# Tuning a nanobody against an antibiotic biosynthesis monooxygenase

The target is an antibiotic biosynthesis monooxygenase from Gammaproteobacteria, or possibly one domain of it: MIYVTAELQIKPEVDLIQAKQQIQTFCSDMESEVGCVQATATYDVEDERRVILWERYQDQAAIEAHFAMPHTQAFIALGLTELVKATNSRF

The starting binder is a nanobody (VHH) of 119 residues: QVQLVESGGGLVQAGGSLRLSCAASGIISSIFYMGWYRQAPGKERELVAGIVLSSGATYYADSVKGRFTISRDNAKNTVYLQMNSLKPEDTAVYYCAAMRFYSYSYDYWGQGTQVTVSS

Co-folded model of the target and the binder:
């Protein structure tokens, strides 16, 4: 089991309500993947444009498959966010 | 710091073929996904094909499925786009792009190579 936090910044020119809706849809699509156990978006209480995606994958192969999925590439193409920091961890 | 250099663009008649190359250099150990975008005049960039470097898993846009093939040569740190049965609507600047694990954005971009398909 691999745990990932992906901290993203919603770009200032992007509509916040639309961005949150697209991120929620993306998380739902992620949880439809065979190897994705969890995909949850949370927002910084002091800056709603800073989002953390809480992700859990069965293994590294599941992470690699996730990035080849059409829904993942469609989300990236929307250009809503930039990476702040990502961390993967395990027990 | 990663640099991406595209090559292989040019002018070709409809129905013809081209093979694009993208050579990666620099600190490439963190790159796990590479892809090809294209941008035609007056249009937005669109993802054409992508590949996970370690597993070889691929993505193709519907408009190119069955005509384009992405592949990799990890020993040369290079990805290729074989473009067959080219159509005038494939005319665009083709950009190589690379993504680090978990970034959800392409961190590195090449300068682009022009592909022109004449009728």
């Amino acid at each position: 089991m691999i745990y990932v936090t992906a901290e993203l910044q919603i770009k200032p020119e992007v509509d916040l309500i639309q961005a949150k809706q697209q991120i929620q849809t993306f998380c739902s699509d992620m949880e439809s993947e065979v190897g994705c156990v969890q995909a949850t978006a949370t927002y910084d209480v002091e800056d709603e444009r800073r989002v953390i995606l809480w992700e859990r994958y069965q293994d590294q192969a599941a992470i690699e498959a996730h990035f080849a999925m059409p829904h993942t590439q469609a989300f990236i193409a929307l250009g809503l966010t930039e990476l702040v920091k990502a961390t993967n961890s395990r027990f | 710091q990663v640099q991406l250099v595209e090559s292989g663009g040019g002018l070709v008649q409809a129905g013809g073929s081209l093979r694009l190359s993208c050579a990666a250099s620099g600190i490439i150990s963190s790159i796990f996904y590479m892809g090809w975008y294209r941008q035609a005049p007056g249009k937005e960039r669109e993802l054409v094909a992508g590949i996970v470097l370690s597993s070889g898993a691929t993505y193709y846009a519907d408009s190119v499925k069955g005509r384009f093939t992405i592949s990799r040569d990890n020993a040369k740190n290079t990805v290729y786009l074989q473009m067959n049965s080219l159509k005038p609507e494939d005319t665009a600047v083709y950009y190589c792009a690379a993504m680090r694990f978990y970034s959800y954005s392409y961190d590195y971009w090449g300068q682009g190579t022009q592909v022109t398909v004449s009728s």

The site combines a helical stretch of the target, running roughly from Gln60 to Ile76, with neighboring strands that carry Val4, Leu8, Glu55 and Asn88. All three of the nanobody's CDR loops reach it. Numbering is sequential along each chain and follows no antibody scheme.

Every structure and binding change described here is a computational prediction, and none has been observed experimentally. Each variant is built on, and compared with, the best design so far, called the baseline.

## 1. Y33F

The binder's Tyr33, in CDR1, rests against the target's Gln73. What happens when it loses its hydroxyl?

The modelled interface improves, and Y33F enters the baseline. Phe33 keeps the contact with Gln73. The hydroxyl had no hydrogen bond to the target, so removing it may spare a polar group from going unpaired.

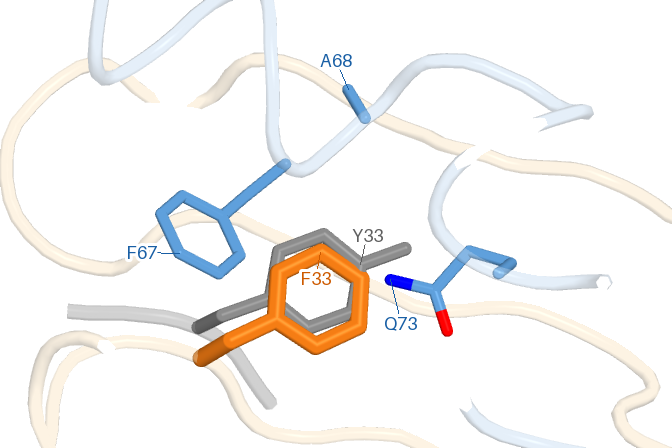
The Y33F swap near Phe67, Ala68 and Gln73, with the old side chain in gray, the new one in orange and target residues in blue. The close-ups each come from a single predicted structure, whose polar contacts are dashed; a bond that most other predictions lack is treated as absent in the text.

## 2. Y102N

In CDR3, Tyr102 lies against the target's Val4, Ile63, Phe67, Ala86 and Asn88, and hydrogen-bonds to Asn88. How does a small amide fare in its place?

Computed binding is about the same, so the baseline stays. Asn102 touches only Phe67. The ring's many contacts apparently add little net benefit.

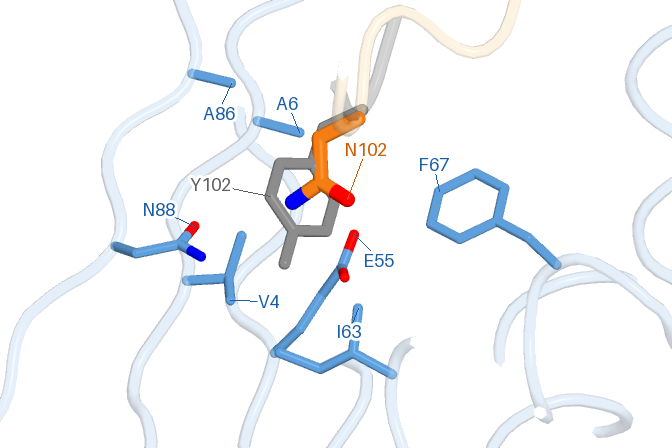
Y102N, with target residues including Val4, Ile63, Phe67 and Asn88.

## 3. Y104F

The CDR3 residue Tyr104 sits among the target's Leu8, Phe26, Phe67, Thr72 and Ile76, and hydrogen-bonds to Glu55 and His66. What does removing this hydroxyl do?

The modelled interface deteriorates sharply, and the swap is dropped. The variant has no reliably predicted binding pose. The hydroxyl probably anchors the ring by satisfying polar groups within an otherwise greasy pocket.

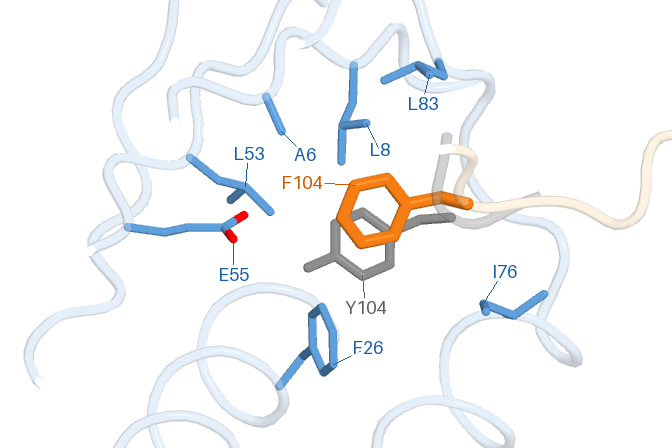
Y104F, with target residues including Leu8, Phe26, Leu53 and Glu55.

## 4. Y59R

Tyr59 of CDR2 leans on the target's Pro70 and Gln73. Can a long, positively charged arginine do the same job?

The swap is computed to be strongly unfavorable and is discarded. Arg59 touches Ala68 and Pro70, loses Gln73 and forms no salt bridge. A flat ring likely suits this uncharged patch better than a flexible, charged chain.

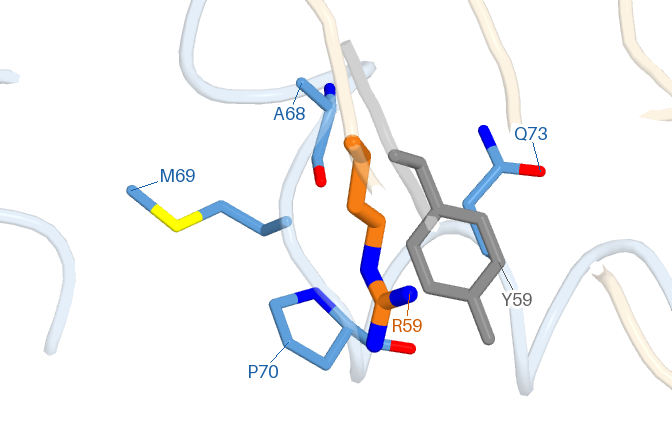
Y59R beside the target's Ala68, Met69, Pro70 and Gln73.

## 5. S54D

The binder's Ser54, in CDR2, hydrogen-bonds to the target's Glu64. What follows if it becomes an aspartate?

Computed binding barely moves, and serine stays. Asp54 puts a like charge near Glu64, but the binder's neighboring Ser55 gains a hydrogen bond to that glutamate, which may offset the cost.

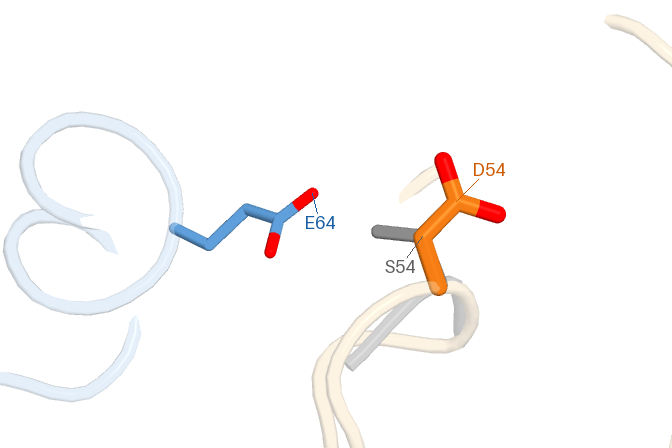
S54D next to the target's Glu64.

## 6. Y104Q

Glutamine can both donate and accept hydrogen bonds. Can it stand in for the binder's Tyr104, which bonds to the target's Glu55 and His66 while packing against Leu8, Phe26 and their neighbors?

Computed binding goes down steeply, and Tyr104 is retained. Again, no pose can be predicted with confidence. Together with Y104F, this suggests that the pocket needs both the ring and a polar tip at the distance the ring provides.

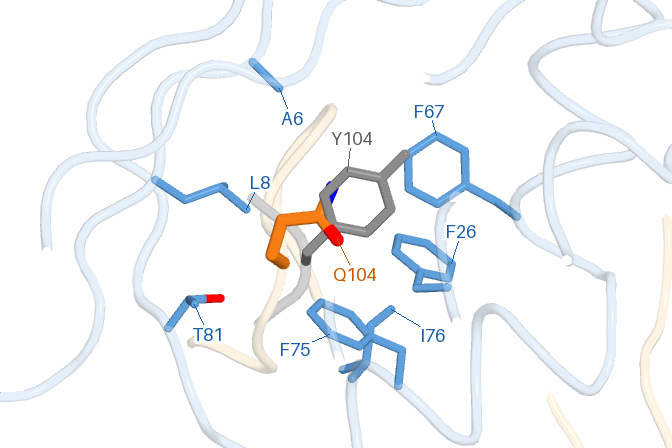
Y104Q, with target residues including Leu8, Phe26, Phe67 and Ile76.

## 7. F32L

In the baseline, Phe32 of CDR1 contacts the target's Glu64 and Phe67. How does leucine, hydrophobic but not aromatic, compare?

The swap is computed to be about neutral and is not kept. Leu32 gives up Glu64 but still meets Phe67, so a nonpolar contact there may be enough.

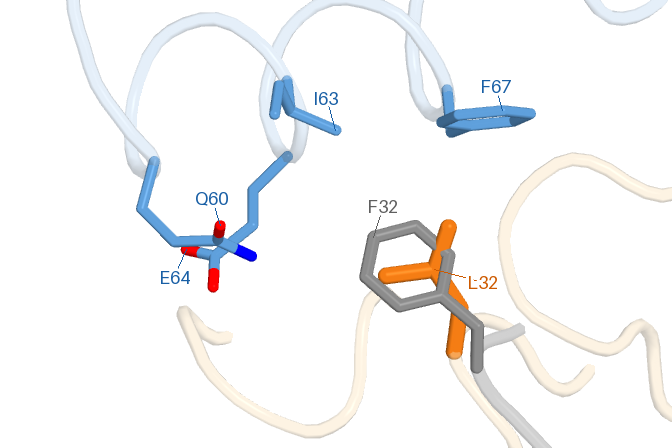
F32L near the target's Gln60, Ile63, Glu64 and Phe67.

## 8. S55I + Y102F

Ser55 in CDR2 touches the target's Glu64, while Tyr102 in CDR3 spans Val4, Ile63, Phe67 and Ala86 and bonds to Asn88. What comes of making both more hydrophobic?

The modelled interface deteriorates, so neither swap is carried forward. Ile55 still touches Glu64. Phe102 keeps Val4, Ile63 and Phe67 but loses Ala86 and Asn88. Since Asn102 lost the same hydrogen bond harmlessly, a bulky isoleucine beside the charged Glu64 is a plausible cause, though this variant cannot separate the swaps.

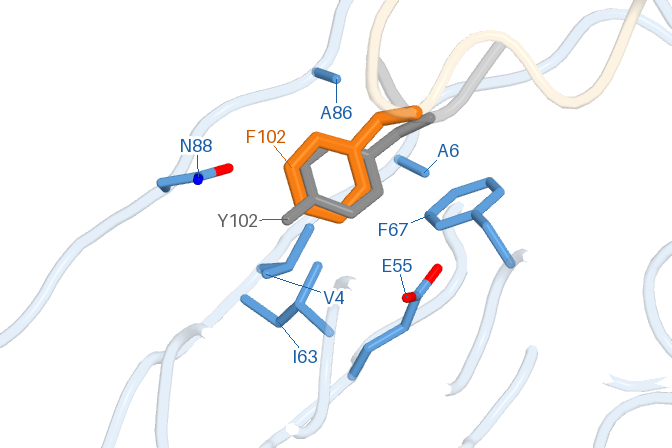
The Y102F swap, with target residues including Val4, Phe67, Ala86 and Asn88.

## 9. S105D + Y106F

In CDR3, Ser105 only grazes the target's Ile76 and Thr81, and Tyr106 packs against Ile76 and hydrogen-bonds to Gln73. How does the loop respond to gaining a charge and losing a hydroxyl?

The pair is computed to be highly unfavorable and is set aside. Asp105 forms a salt bridge with the target's Lys11, while Phe106 keeps Ile76 but loses the bond to Gln73. That lost bond, or the cost of drawing a charge out of water, could outweigh the salt bridge.

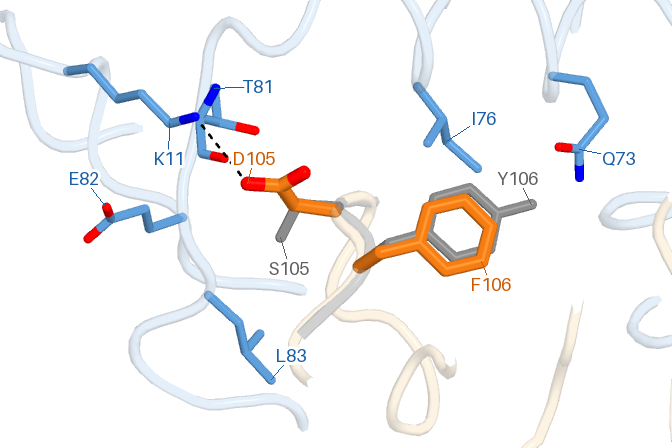
S105D + Y106F, with target residues including Lys11, Gln73, Ile76 and Thr81.

## 10. S55G

The binder's Ser55 rests against the target's Glu64. What if it has no side chain at all?

Computed binding goes up, and S55G joins Y33F in the baseline. Gly55 hydrogen-bonds to Glu64 through its backbone. Glycine's flexibility probably lets CDR2 turn that backbone toward the glutamate.

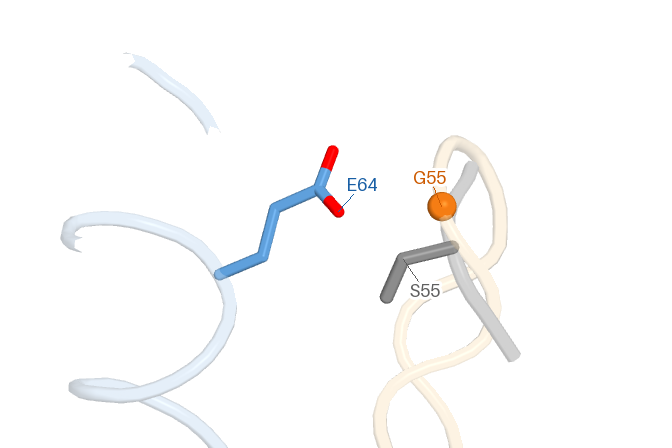
S55G beside the target's Glu64.

## 11. V52T + F101Y

Val52 in CDR2 packs against the target's Glu64, and Phe101 in CDR3 against Asn88. What is the effect of giving each a hydroxyl?

The modelled interface improves, and both swaps pass into the baseline. Thr52 now hydrogen-bonds to Glu64 and Tyr101 to Asn88, each keeping its packing. Adding a polar partner with little change in shape likely suits these polar target residues, although neither swap can be credited alone.

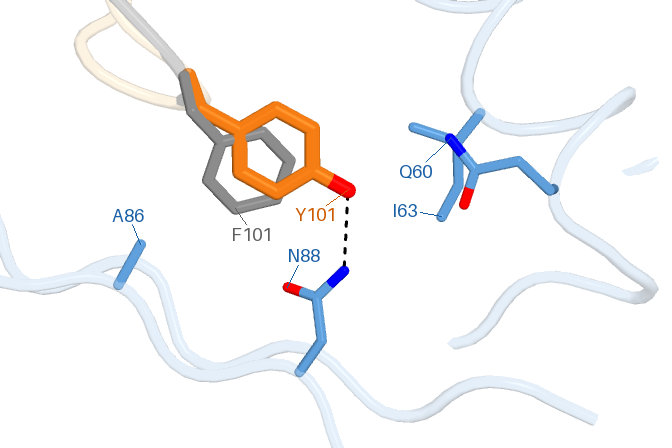
The F101Y swap near the target's Gln60, Ile63, Ala86 and Asn88.

## 12. Y102N

In this baseline, the binder's Tyr102 touches the target's Val4, Ile63, Phe67 and Ala86, but no longer Asn88. How does asparagine fare in the new setting?

Computed binding holds about level, and tyrosine remains. Asn102 trades the ring's packing for a hydrogen bond to Asn88, apparently an even exchange.

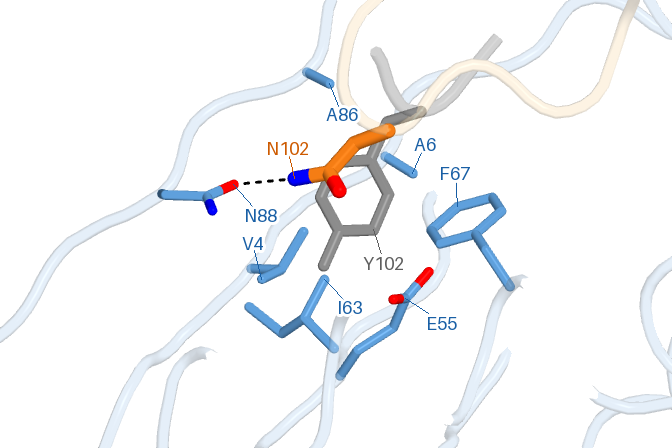
Y102N, with target residues including Val4, Phe67, Ala86 and Asn88.

## 13. Y101R + Y104F

The binder's Tyr101 bonds to the target's Asn88, while Tyr104 fills the pocket by Leu8 and Phe26 and bonds to Glu55 and His66. What happens when both tyrosines are replaced?

Computed binding goes down by a wide margin, and the baseline stands. Arg101 merely brushes Gln60. Phe104 still meets Leu8, Phe26, Phe67 and Ile76, but its hydrogen bonds are gone. Elsewhere in CDR3, Tyr102 loses Val4 and Ser103 loses Leu83. Given its earlier result alone, Y104F could account for the drop, leaving the effect of Y101R uncertain.

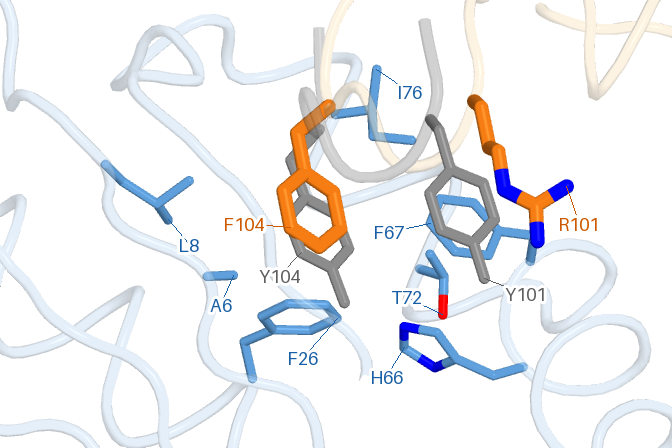
Y101R + Y104F, with target residues including Leu8, Phe26, His66 and Phe67.

## 14. Y102G

Glycine strips away the whole side chain that the binder's Tyr102 lays against the target's Val4, Ile63, Phe67 and Ala86. How much does that matter?

The modelled interface is essentially as good as before, and the swap is not adopted. Gly102 has only faint contacts with Ala6, Leu8, Phe67, Leu83 and Ala86. As with asparagine, the result suggests that this ring is not an anchor.

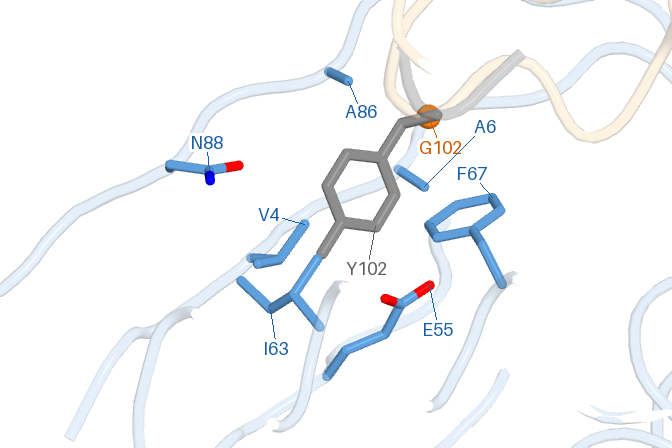
Y102G, with target residues including Val4, Ala6, Phe67 and Ala86.

## 15. Y101M

The binder's Tyr101 both packs against and hydrogen-bonds to the target's Asn88. What does a flexible, nonpolar methionine do here?

The swap is computed to make little difference, so Tyr101 stays. Met101 only skims Gln60, Ile63, Leu83, Ala86 and Asn88, while the binder's Tyr102 picks up packing against Asn88. That may compensate, and the hydrogen bond from position 101 seems dispensable.

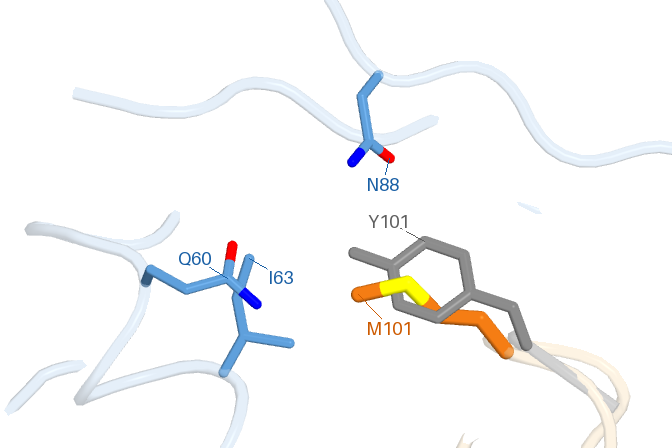
Y101M near the target's Gln60, Ile63 and Asn88.

## 16. M34V

Met34 in CDR1 has no consistent contact with the target. What does a shorter, branched valine change?

The swap is computed to be favorable and is kept. Val34 has no consistent target contact either, though the binder's Tyr102 gains one with the target's Ala6. The contacts do not readily explain the gain, which may come from a shift in how the loops are supported.

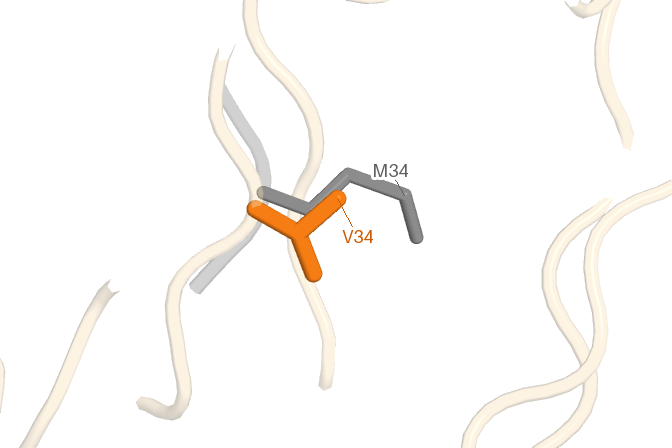
M34V, with no target residue close enough to be drawn.

## What this target wants from a binder

The best design carries Y33F + M34V + V52T + S55G + F101Y, and its computed binding is far above that of the start, with a confidently predicted interface: QVQLVESGGGLVQAGGSLRLSCAASGIISSIFFVGWYRQAPGKERELVAGITLSGGATYYADSVKGRFTISRDNAKNTVYLQMNSLKPEDTAVYYCAAMRYYSYSYDYWGQGTQVTVSS

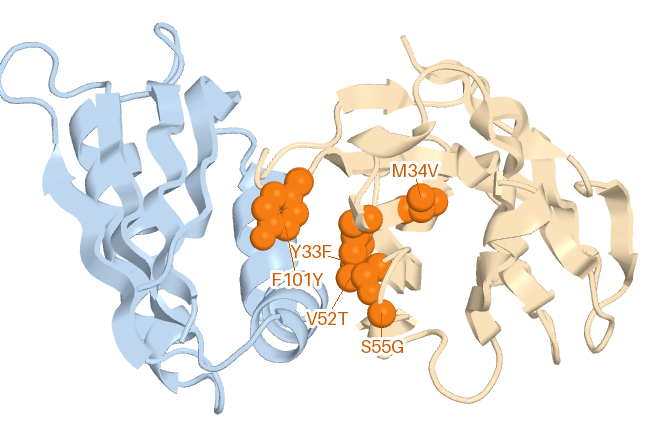
The final complex, with the target in pale blue, the binder in pale orange and the side chains that differ from the start as orange spheres.

Above all, the predictions favor tyrosine at binder position 104, with its ring among the target's Leu8, Phe26, Phe67 and Ile76 and its hydroxyl paired with Glu55 and His66. They also favor keeping Tyr59 against the target's Pro70 and, less certainly, Tyr106 bonded to Gln73.

Around the target's Glu64, the predictions favor small hydrogen-bond donors from CDR2: Thr52, Ser54 and the backbone of Gly55. In CDR1 they favor hydrophobic side chains by the target's Phe67 and Gln73, namely phenylalanine or leucine at 32 and phenylalanine at 33, with valine at 34. Binder positions 101 and 102 are more forgiving, accepting methionine at the first and asparagine or glycine at the second.

The swaps to avoid, by these predictions, are those that take the ring or hydroxyl from Tyr104 or put arginine at 59, along with the pairs S55I + Y102F and S105D + Y106F.